How does a binder grip a surface made mostly of loops, where small polar side chains, prolines and exposed backbone lie beside acidic groups? It has to find hydrogen-bond partners, cover modest nonpolar patches and accommodate charge, all at once. This was the problem posed by a site on the Barwin domain-containing protein from Tremella mesenterica, and the binder was a nanobody of 119 residues. Every structure and outcome here was computed, with binding judged from predicted interfaces and never measured.

Target sequence: MISTQIIFIMLVTTAWAAPTKTIMERATHTGRGVWYLPGGTPGIPSGTPGTCGYTNTNQDLVVGLSPQLFPEDDFCGRTVVITNTNNNFTATAQVVNECTTFLCPSTDDIEMSTTLFTTLGGYLIFGTFPVIWNFE

Starting nanobody: QVQLVESGGGLVQAGGTLKLSCAASGSVSSFNRMAWYRQAPGKQRELVASIFLNGILDYADSVKGRFTISKDNAENTLYLRMNSLKPEDTAVYYCKARAWVDGKSRAYWGQGTQVTVSS

Computed backbone of the complex, before any changes:
């Protein structure tokens, strides 16, 4: 007498993030840097947290990354090294936000606080400059 | 623990309309950002639309003017109304929410809902 009992083993896989994240962490990103106001504009309440939950001022050295890079928790709070390729000025900054697709139409575009933008030799009236950047 | 459950997917003819829902539950004070992503077979997951804590709306170029994201704070539910659907909108649609939990920013994903648009 053979009793057949089919046991369904449900294998849960959670690996959708790992290979993409590792590639992004090691890659040199080439895009445009654009400025934004992490501390807000007139008429918007000061202290509204960005995507990562931090509350920042326009004087903080902080960035936002493309939402296409941002399916992962691990990029919040990460340090990036940014070079303005027009002048080779370099600075470090903390990831605190997700950029809108309007400001960051390319995956490798990066938004910067106004202080970071001018520290890298940008003029606010021109709006952008070419960058390379890496996770530190 | 945070849970996100999508619903409202299905089969629809080109030019049709669907409304997706994402019911959010869990012990969190607020979500910093909620979004819809989609993944077509053989493609990477891509942003469709998002709503920020400060009310800013962001749409992928491919869906601007056709899709509308909204949130019902009383029901803690995110919506995506999809009008003028095209075969290229065929994908699994995922709800994503980001919340501050125990001093950390964390992203949460739903299981996804299939949208199929026939020509």
């Amino acid at each position: 007498m053979i009793s057949t009992q089919i046991i369904f083993i449900m294998l849960v896989t959670t690996a959708w993030a790992a290979p993409t994240k590792t590639i992004m962490e090691r890659a040199t990103h080439t895009g445009r840097g654009v400025w934004y106001l992490p501390g807000g504009t007139p008429g918007i309440p000061s202290g509204t947290p960005g995507t990562c939950g931090y509350t920042n001022t326009n004087q903080d050295l902080v960035v936002g990354l493309s939402p296409q890079l941002f399916p992962e928790d691990d990029f919040c709070g990460r340090t990036v090294v940014i070079t303005n390729t027009n002048n080779n000025f370099t600075a470090t900054a903390q990831v605190v936000n997700e950029c809108t697709t309007f400001l960051c139409p390319s995956t490798d575009d990066i938004e910067m606080s106004t202080t970071l933008f001018t520290t890298l030799g940008g003029y606010l009236i021109f709006g952008t400059f070419p960058v390379i950047w890496n996770f530190e | 623990q945070v849970q996100l459950v999508e619903s409202g997917g299905g089969l629809v003819q080109a030019g049709g309309t669907l409304k997706l829902s994402c019911a959010a539950s869990g012990s969190v004070s607020s979500f910093n950002r909620m979004a819809w992503y989609r993944q077509a077979p053989g493609k990477q997951r891509e942003l469709v639309a998002s709503i920020f804590l400060n009310g800013i709306l962001d749409y992928a170029d491919s869906v601007k003017g056709r899709f509308t994201i909204s949130k019902d704070n009383a029901e803690n539910t995110l919506y995506l109304r999809m009008n003028s659907l095209k075969p290229e909108d065929t994908a699994v649609y995922y709800c994503k929410a980001r919340a501050w939990v125990d001093g950390k920013s964390r992203a949460y994903w739903g299981q996804g809902t299939q949208v199929t648009v026939s020509s």

Numbering runs sequentially along each chain and follows no antibody scheme. In the starting model, the nanobody's CDR1 and CDR3 met the target loop running from Thr48 to Tyr54. CDR2 reached both that loop and the target's Thr100 and Thr101, while framework residues lay against a helical stretch containing the target's Pro67, Gln68 and Pro71. The binder's Arg33 and Lys96 formed salt bridges with the target's Glu98. Each variant carried one change to the binder and was compared with the running best, initially this starting design.

Asp58→Asn, in CDR2, was predicted to impair binding severely. The aspartate had rested against the target's Thr100 and Thr101, hydrogen bonding to Thr101 and to its backbone. With asparagine, the nanobody could not be placed reliably on the target. The two side chains are almost the same size, but the amide has no charge and replaces an acceptor oxygen with a donor group, which suggested that the carboxylate itself mattered.

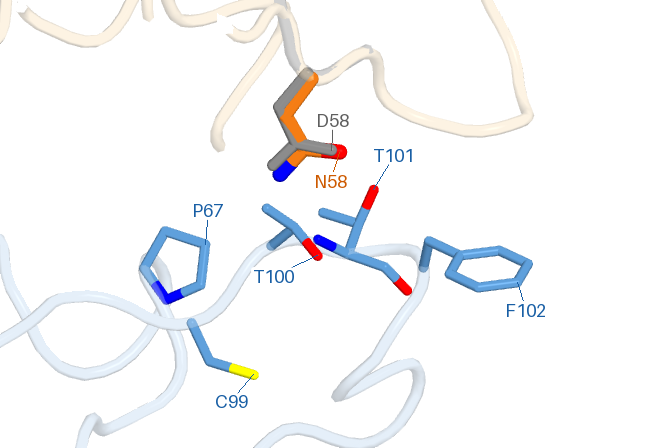
Asp58→Asn laid onto the earlier pose near target Thr100 and Thr101, with the old side chain in gray, the new one in orange and target residues in blue. The close-ups each come from a single predicted structure, whose polar contacts are dashed; the description keeps to bonds found in a majority of the models.

Trp100→Leu, in CDR3, gave a better predicted binder and became the running best. Tryptophan had lain against the target's Gly53 and Tyr54, whereas leucine touched only Gly53. The contacts alone did not explain the gain. Perhaps a smaller, more flexible hydrophobic group settled more easily against this loop than a rigid indole.

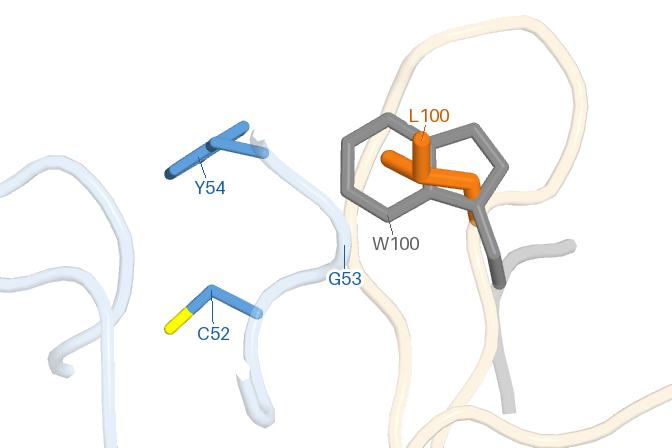
Trp100→Leu beside target Cys52, Gly53 and Tyr54.

Asp58→Asn was tried again, now with Leu100 present, and the modelled interface deteriorated sharply. Where aspartate had hydrogen bonded to the target's Thr101, the amide once more left the docking uncertain. The gain in CDR3 had evidently not made up for this change in CDR2.

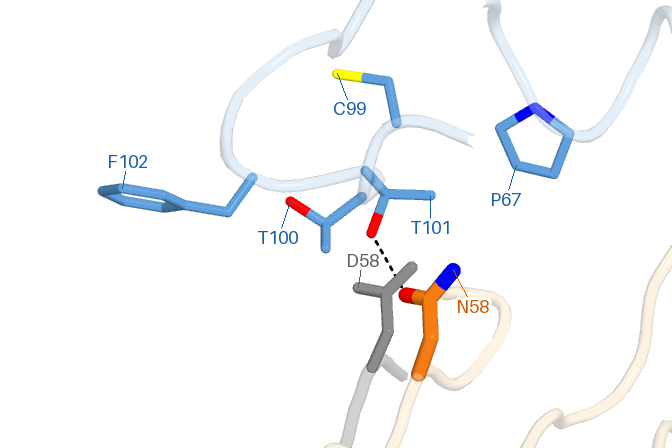
Asp58→Asn in the Leu100 design, near target Thr100, Thr101 and Phe102.

Asp58→Phe produced a far poorer predicted binder. No dependable arrangement of the complex emerged, so there were no new contacts to inspect. A phenyl ring is much bulkier than aspartate and cannot reproduce its hydrogen bonds to the target's Thr101. Nonpolar surface seemed a poor exchange for polar pairing here.

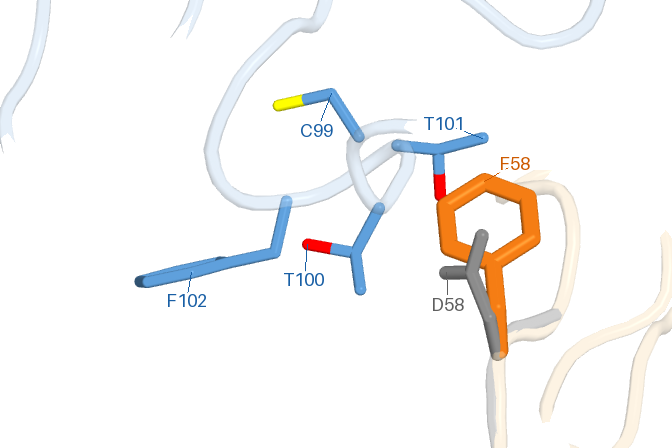
Asp58→Phe superimposed on the earlier pose, with target Cys99 through Phe102.

With Arg98→Gly, in CDR3, the modelled interface deteriorated greatly. Arginine had lain against the target's Thr51 and Cys76, and the glycine variant had no trustworthy docked structure. Glycine both removes the side chain and frees the backbone, and this variant could not separate the two effects.

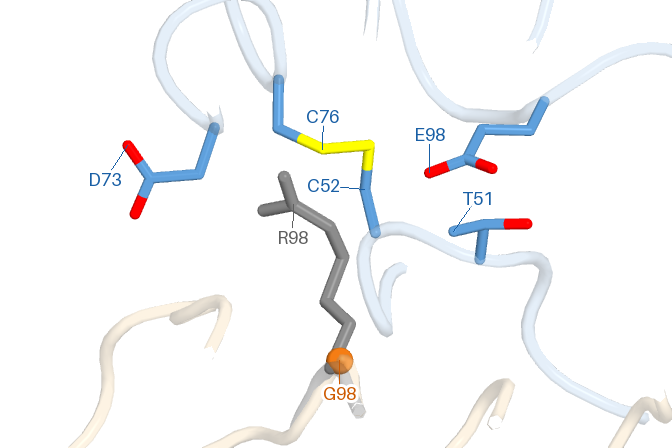
Arg98→Gly laid onto the earlier pose near target Thr51, Cys76 and Glu98.

Arg98→Ser left predicted binding essentially unchanged, and the running best kept its arginine. Serine only grazed the target's Thr51 and did not reach Cys76. Elsewhere, the binder's Leu100 gained contact with the target's Tyr54, while the backbone of binder Arg45 lost a hydrogen bond to target Gln68. The long, charged side chain was therefore dispensable in this design, and glycine's effect may have come from a loosened loop.

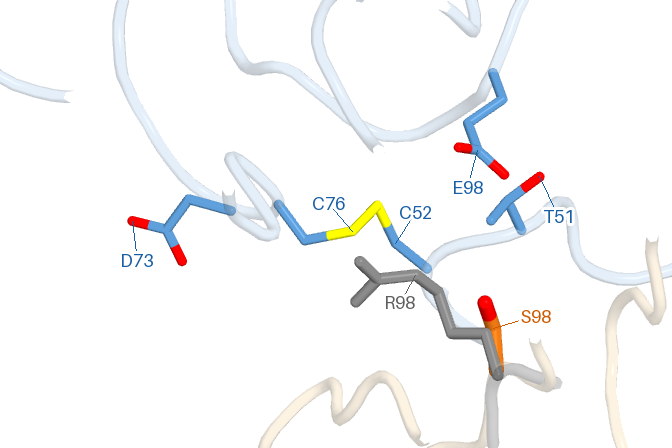
Arg98→Ser near target Thr51, Cys52 and Cys76.

Ile56→Asn, in CDR2, was predicted to impair binding. Isoleucine had only brushed the target's Thr100, and asparagine made no consistent contact. The binder's Asn32 and Arg98 gained hydrogen bonds to the backbone of target Gly50 and Thr51, but its Arg45 and Lys96 lost theirs to target Gln68 and Phe70. One inference was that the hydrophobic isoleucine helped to shape CDR2, so that replacing it disturbed the wider fit.

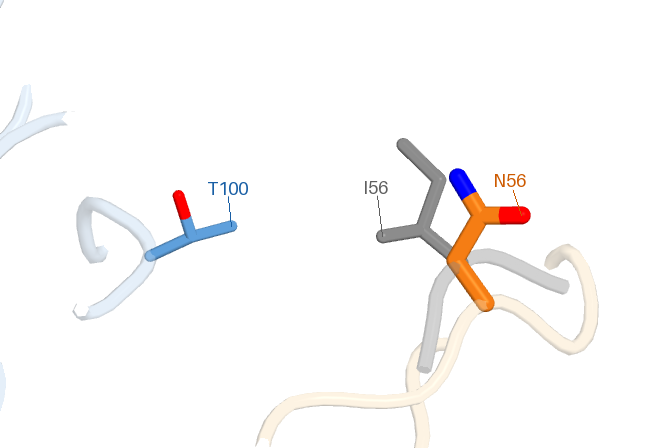
Ile56→Asn beside target Thr100.

Asp58→Gln made the nanobody a much poorer predicted binder. The aspartate's hydrogen bonds to the target's Thr101 gave way to a complex that could not be modelled with confidence. Glutamine can hydrogen bond, but it is neutral and longer. Together with asparagine and phenylalanine, it pointed to a need for a short, negatively charged acceptor.

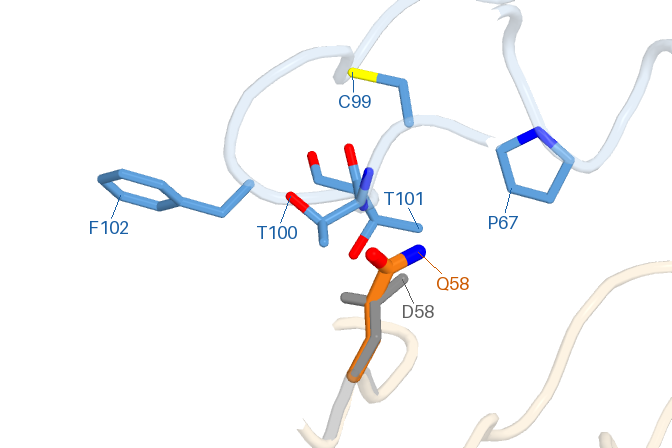
Asp58→Gln superimposed on the earlier pose near target Thr100 and Thr101.

After Ile56→Asp, the modelled interface deteriorated markedly. The faint contact with the target's Thr100 disappeared and nothing lasting replaced it, which hardly accounted for so large an effect. As with asparagine, CDR2 may have lost hydrophobic support, and an added negative charge close to the binder's own Asp58 could have made matters worse.

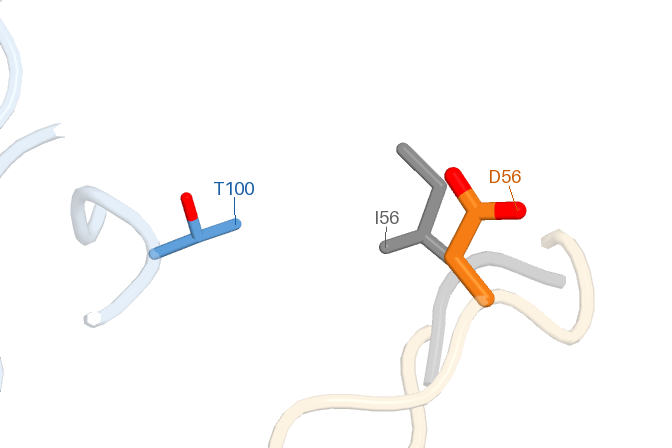
Ile56→Asp beside target Thr100.

Arg33→Thr, in CDR1, was predicted to improve binding, and it joined Leu100 in the running best. Arginine had touched the target's Thr51 and formed a salt bridge with its Glu98. Threonine gave up that bridge but stayed against Thr51 and hydrogen bonded to it. The binder's Asn32 gained a hydrogen bond to the backbone of target Gly50, and binder Phe52 reached Glu98, although binder Leu47 and Arg98 lost their links to target Gln68 and Cys76. A compact side chain apparently suited this spot better, perhaps because the binder's Lys96 already offered Glu98 a countercharge.

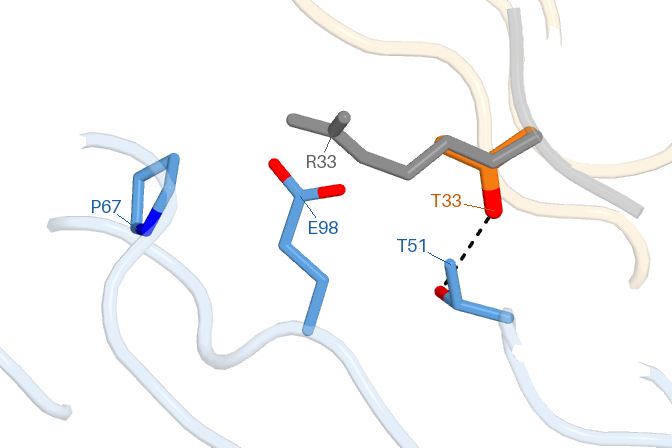
Arg33→Thr near target Thr51 and Glu98.

Leu53→Arg, in CDR2, yielded a poorer predicted binder. Leucine had covered the target's Thr48 and Pro49, which arginine only skimmed. Some contacts appeared elsewhere, including that of binder Arg98 with target Cys76, while binder Asn32 lost its hydrogen bond to target Gly50. A proline ring and a threonine methyl group offer nonpolar surface but no countercharge, which probably favored leucine.

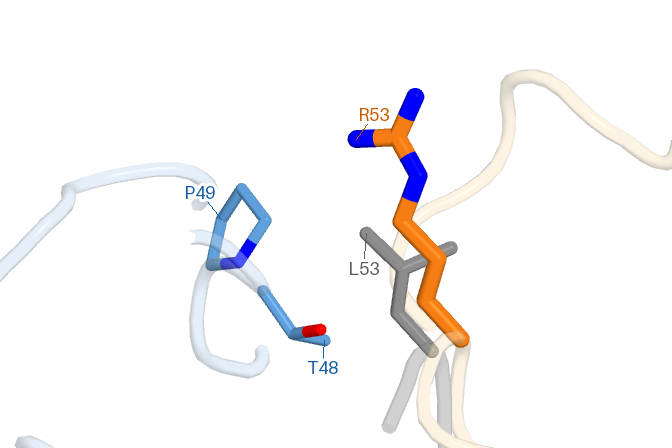
Leu53→Arg beside target Thr48 and Pro49.

Arg98→Thr was predicted to impair binding greatly. Arginine was now touching just the target's Thr51, yet its replacement left the nanobody without a well-defined position. Since serine had been tolerated, lost length or charge was an incomplete explanation. Threonine's branching near the backbone might have been awkward, or Arg98 might have mattered more once the binder's Arg33 was gone.

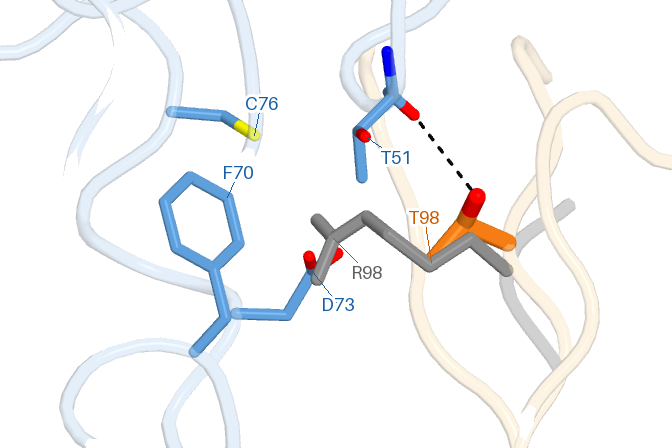
Arg98→Thr near target Thr51, Phe70 and Cys76.

With Tyr59→Ser, in CDR2, the modelled interface deteriorated. Both residues hydrogen bonded to the target's Thr101 through their own backbone, so that link survived. The differences lay elsewhere: the binder's Asn32 moved from target Gly50 and Thr51 toward Gly53, binder Thr33 lost its hydrogen bond to Thr51, and binder Arg98 regained target Cys76. The aromatic ring may have supported the nanobody's own structure and so influenced its seating indirectly.

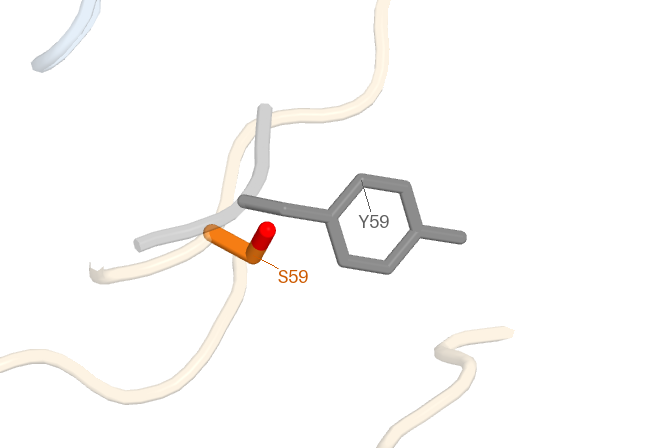
Tyr59→Ser, with no target residue close enough to be drawn.

Thr33→Asp gave a far poorer predicted binder. Threonine had touched and hydrogen bonded to the target's Thr51, while the aspartate variant had no reliable binding geometry. The likely difficulty was a carboxylate placed near the target's Glu98, where like charges would repel.

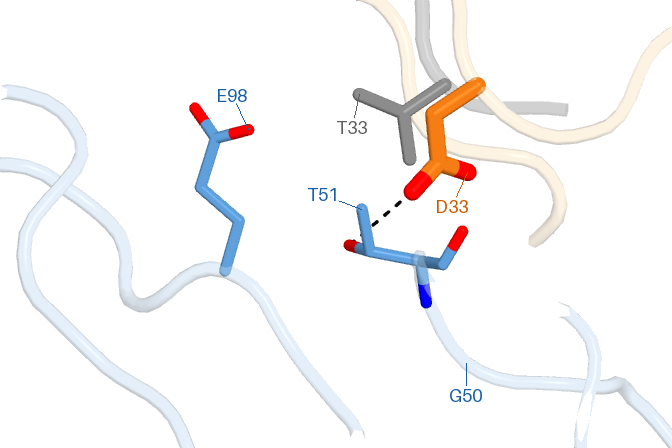
Thr33→Asp near target Gly50, Thr51 and Glu98.

With Thr33→Ile, the modelled interface improved, and isoleucine was carried forward in the running best. It sacrificed the hydrogen bond to the target's Thr51 but lay against both Thr51 and Glu98. The binder's Gln44 and Leu47 gained hydrogen bonds to target Glu72 and Gln68, and binder Phe52 shifted from Glu98 to Thr51. Binder Asn32 and Leu53 lost their links to target Gly50 and Pro49. Threonine and isoleucine both branch near the backbone, so the series suggested that a snug, uncharged side chain counted for more here than a salt bridge or hydrogen bond.

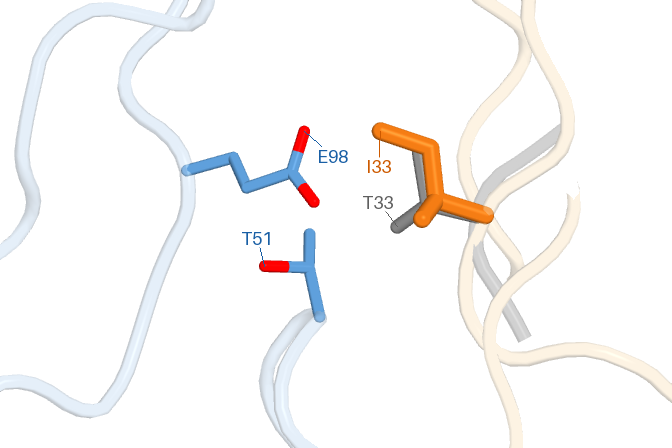
Thr33→Ile beside target Thr51 and Glu98.

Ser105→Arg, in CDR3, was predicted to impair binding substantially. Serine had nestled among the target's Cys52, Tyr54 and Cys76, hydrogen bonding to the backbone of Cys52. Arginine kept a hydrogen bond there but exchanged the close packing for contact with Gly53. The binder's Ile33, Gln44 and Leu53 also lost contact with target Glu98, Glu72 and Thr48, respectively, although binder Phe52 regained Glu98. The niche was probably too small for arginine.

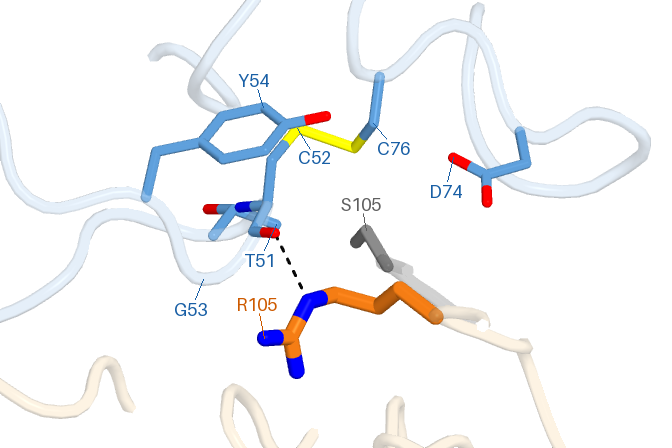
Ser105→Arg among target Cys52, Gly53, Tyr54 and Cys76.

Arg98→Tyr resulted in a much poorer predicted binder. In this running best, arginine lay against the target's Phe70 and Cys76 and formed salt bridges with its Asp74 and Glu98. With tyrosine, no convincing docked arrangement was found. A rigid, neutral ring could not supply those bridges and may have crowded the site, though serine's earlier tolerance cautioned against treating the charge as universally necessary.

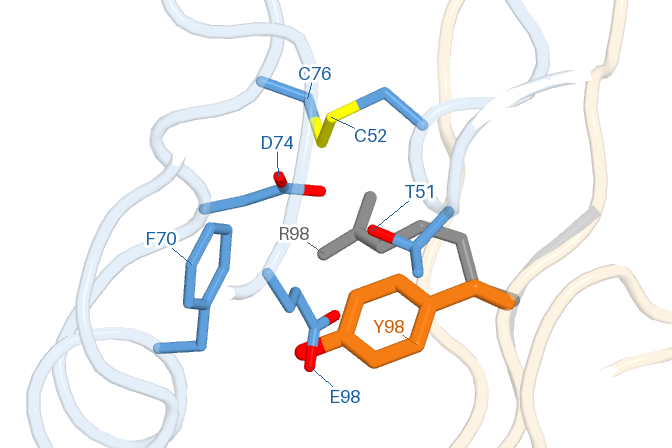
Arg98→Tyr laid onto the earlier pose near target Phe70, Asp74, Cys76 and Glu98.

The best design overall carried Trp100→Leu and Arg33→Ile, the latter reached by way of threonine. It was a far better predicted binder than the starting nanobody, and its interface was modelled with confidence.

Final nanobody: QVQLVESGGGLVQAGGTLKLSCAASGSVSSFNIMAWYRQAPGKQRELVASIFLNGILDYADSVKGRFTISKDNAENTLYLRMNSLKPEDTAVYYCKARALVDGKSRAYWGQGTQVTVSS

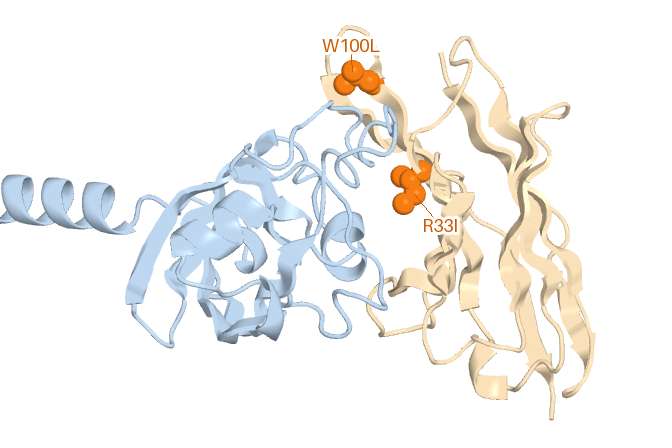
The whole final complex, with the target in pale blue, the binder in pale orange and the side chains that differ from the start as orange spheres.

Against this target, the predictions favor aspartate at binder position 58, paired with the target's Thr101, and a branched, uncharged residue at 33, preferably isoleucine, against the target's Thr51 and Glu98. Along the target loop from Thr48 to Tyr54, they favor leucine at binder positions 53 and 100 and a small serine at 105. Arginine is the safest choice at binder position 98, facing the target's Asp74 and Glu98, although serine was tolerated in an earlier design. The binder's Ile56 and Tyr59 appear worth keeping despite little direct side-chain contact. The binder's Lys96 salt bridge and the framework contacts along the target's helical stretch also contribute to the modelled interface, but those residues were never varied. The predictions argue against amides or phenylalanine at binder position 58, aspartate at 33, asparagine or aspartate at 56, arginine at 53 or 105, serine at 59, and glycine, threonine or tyrosine at 98.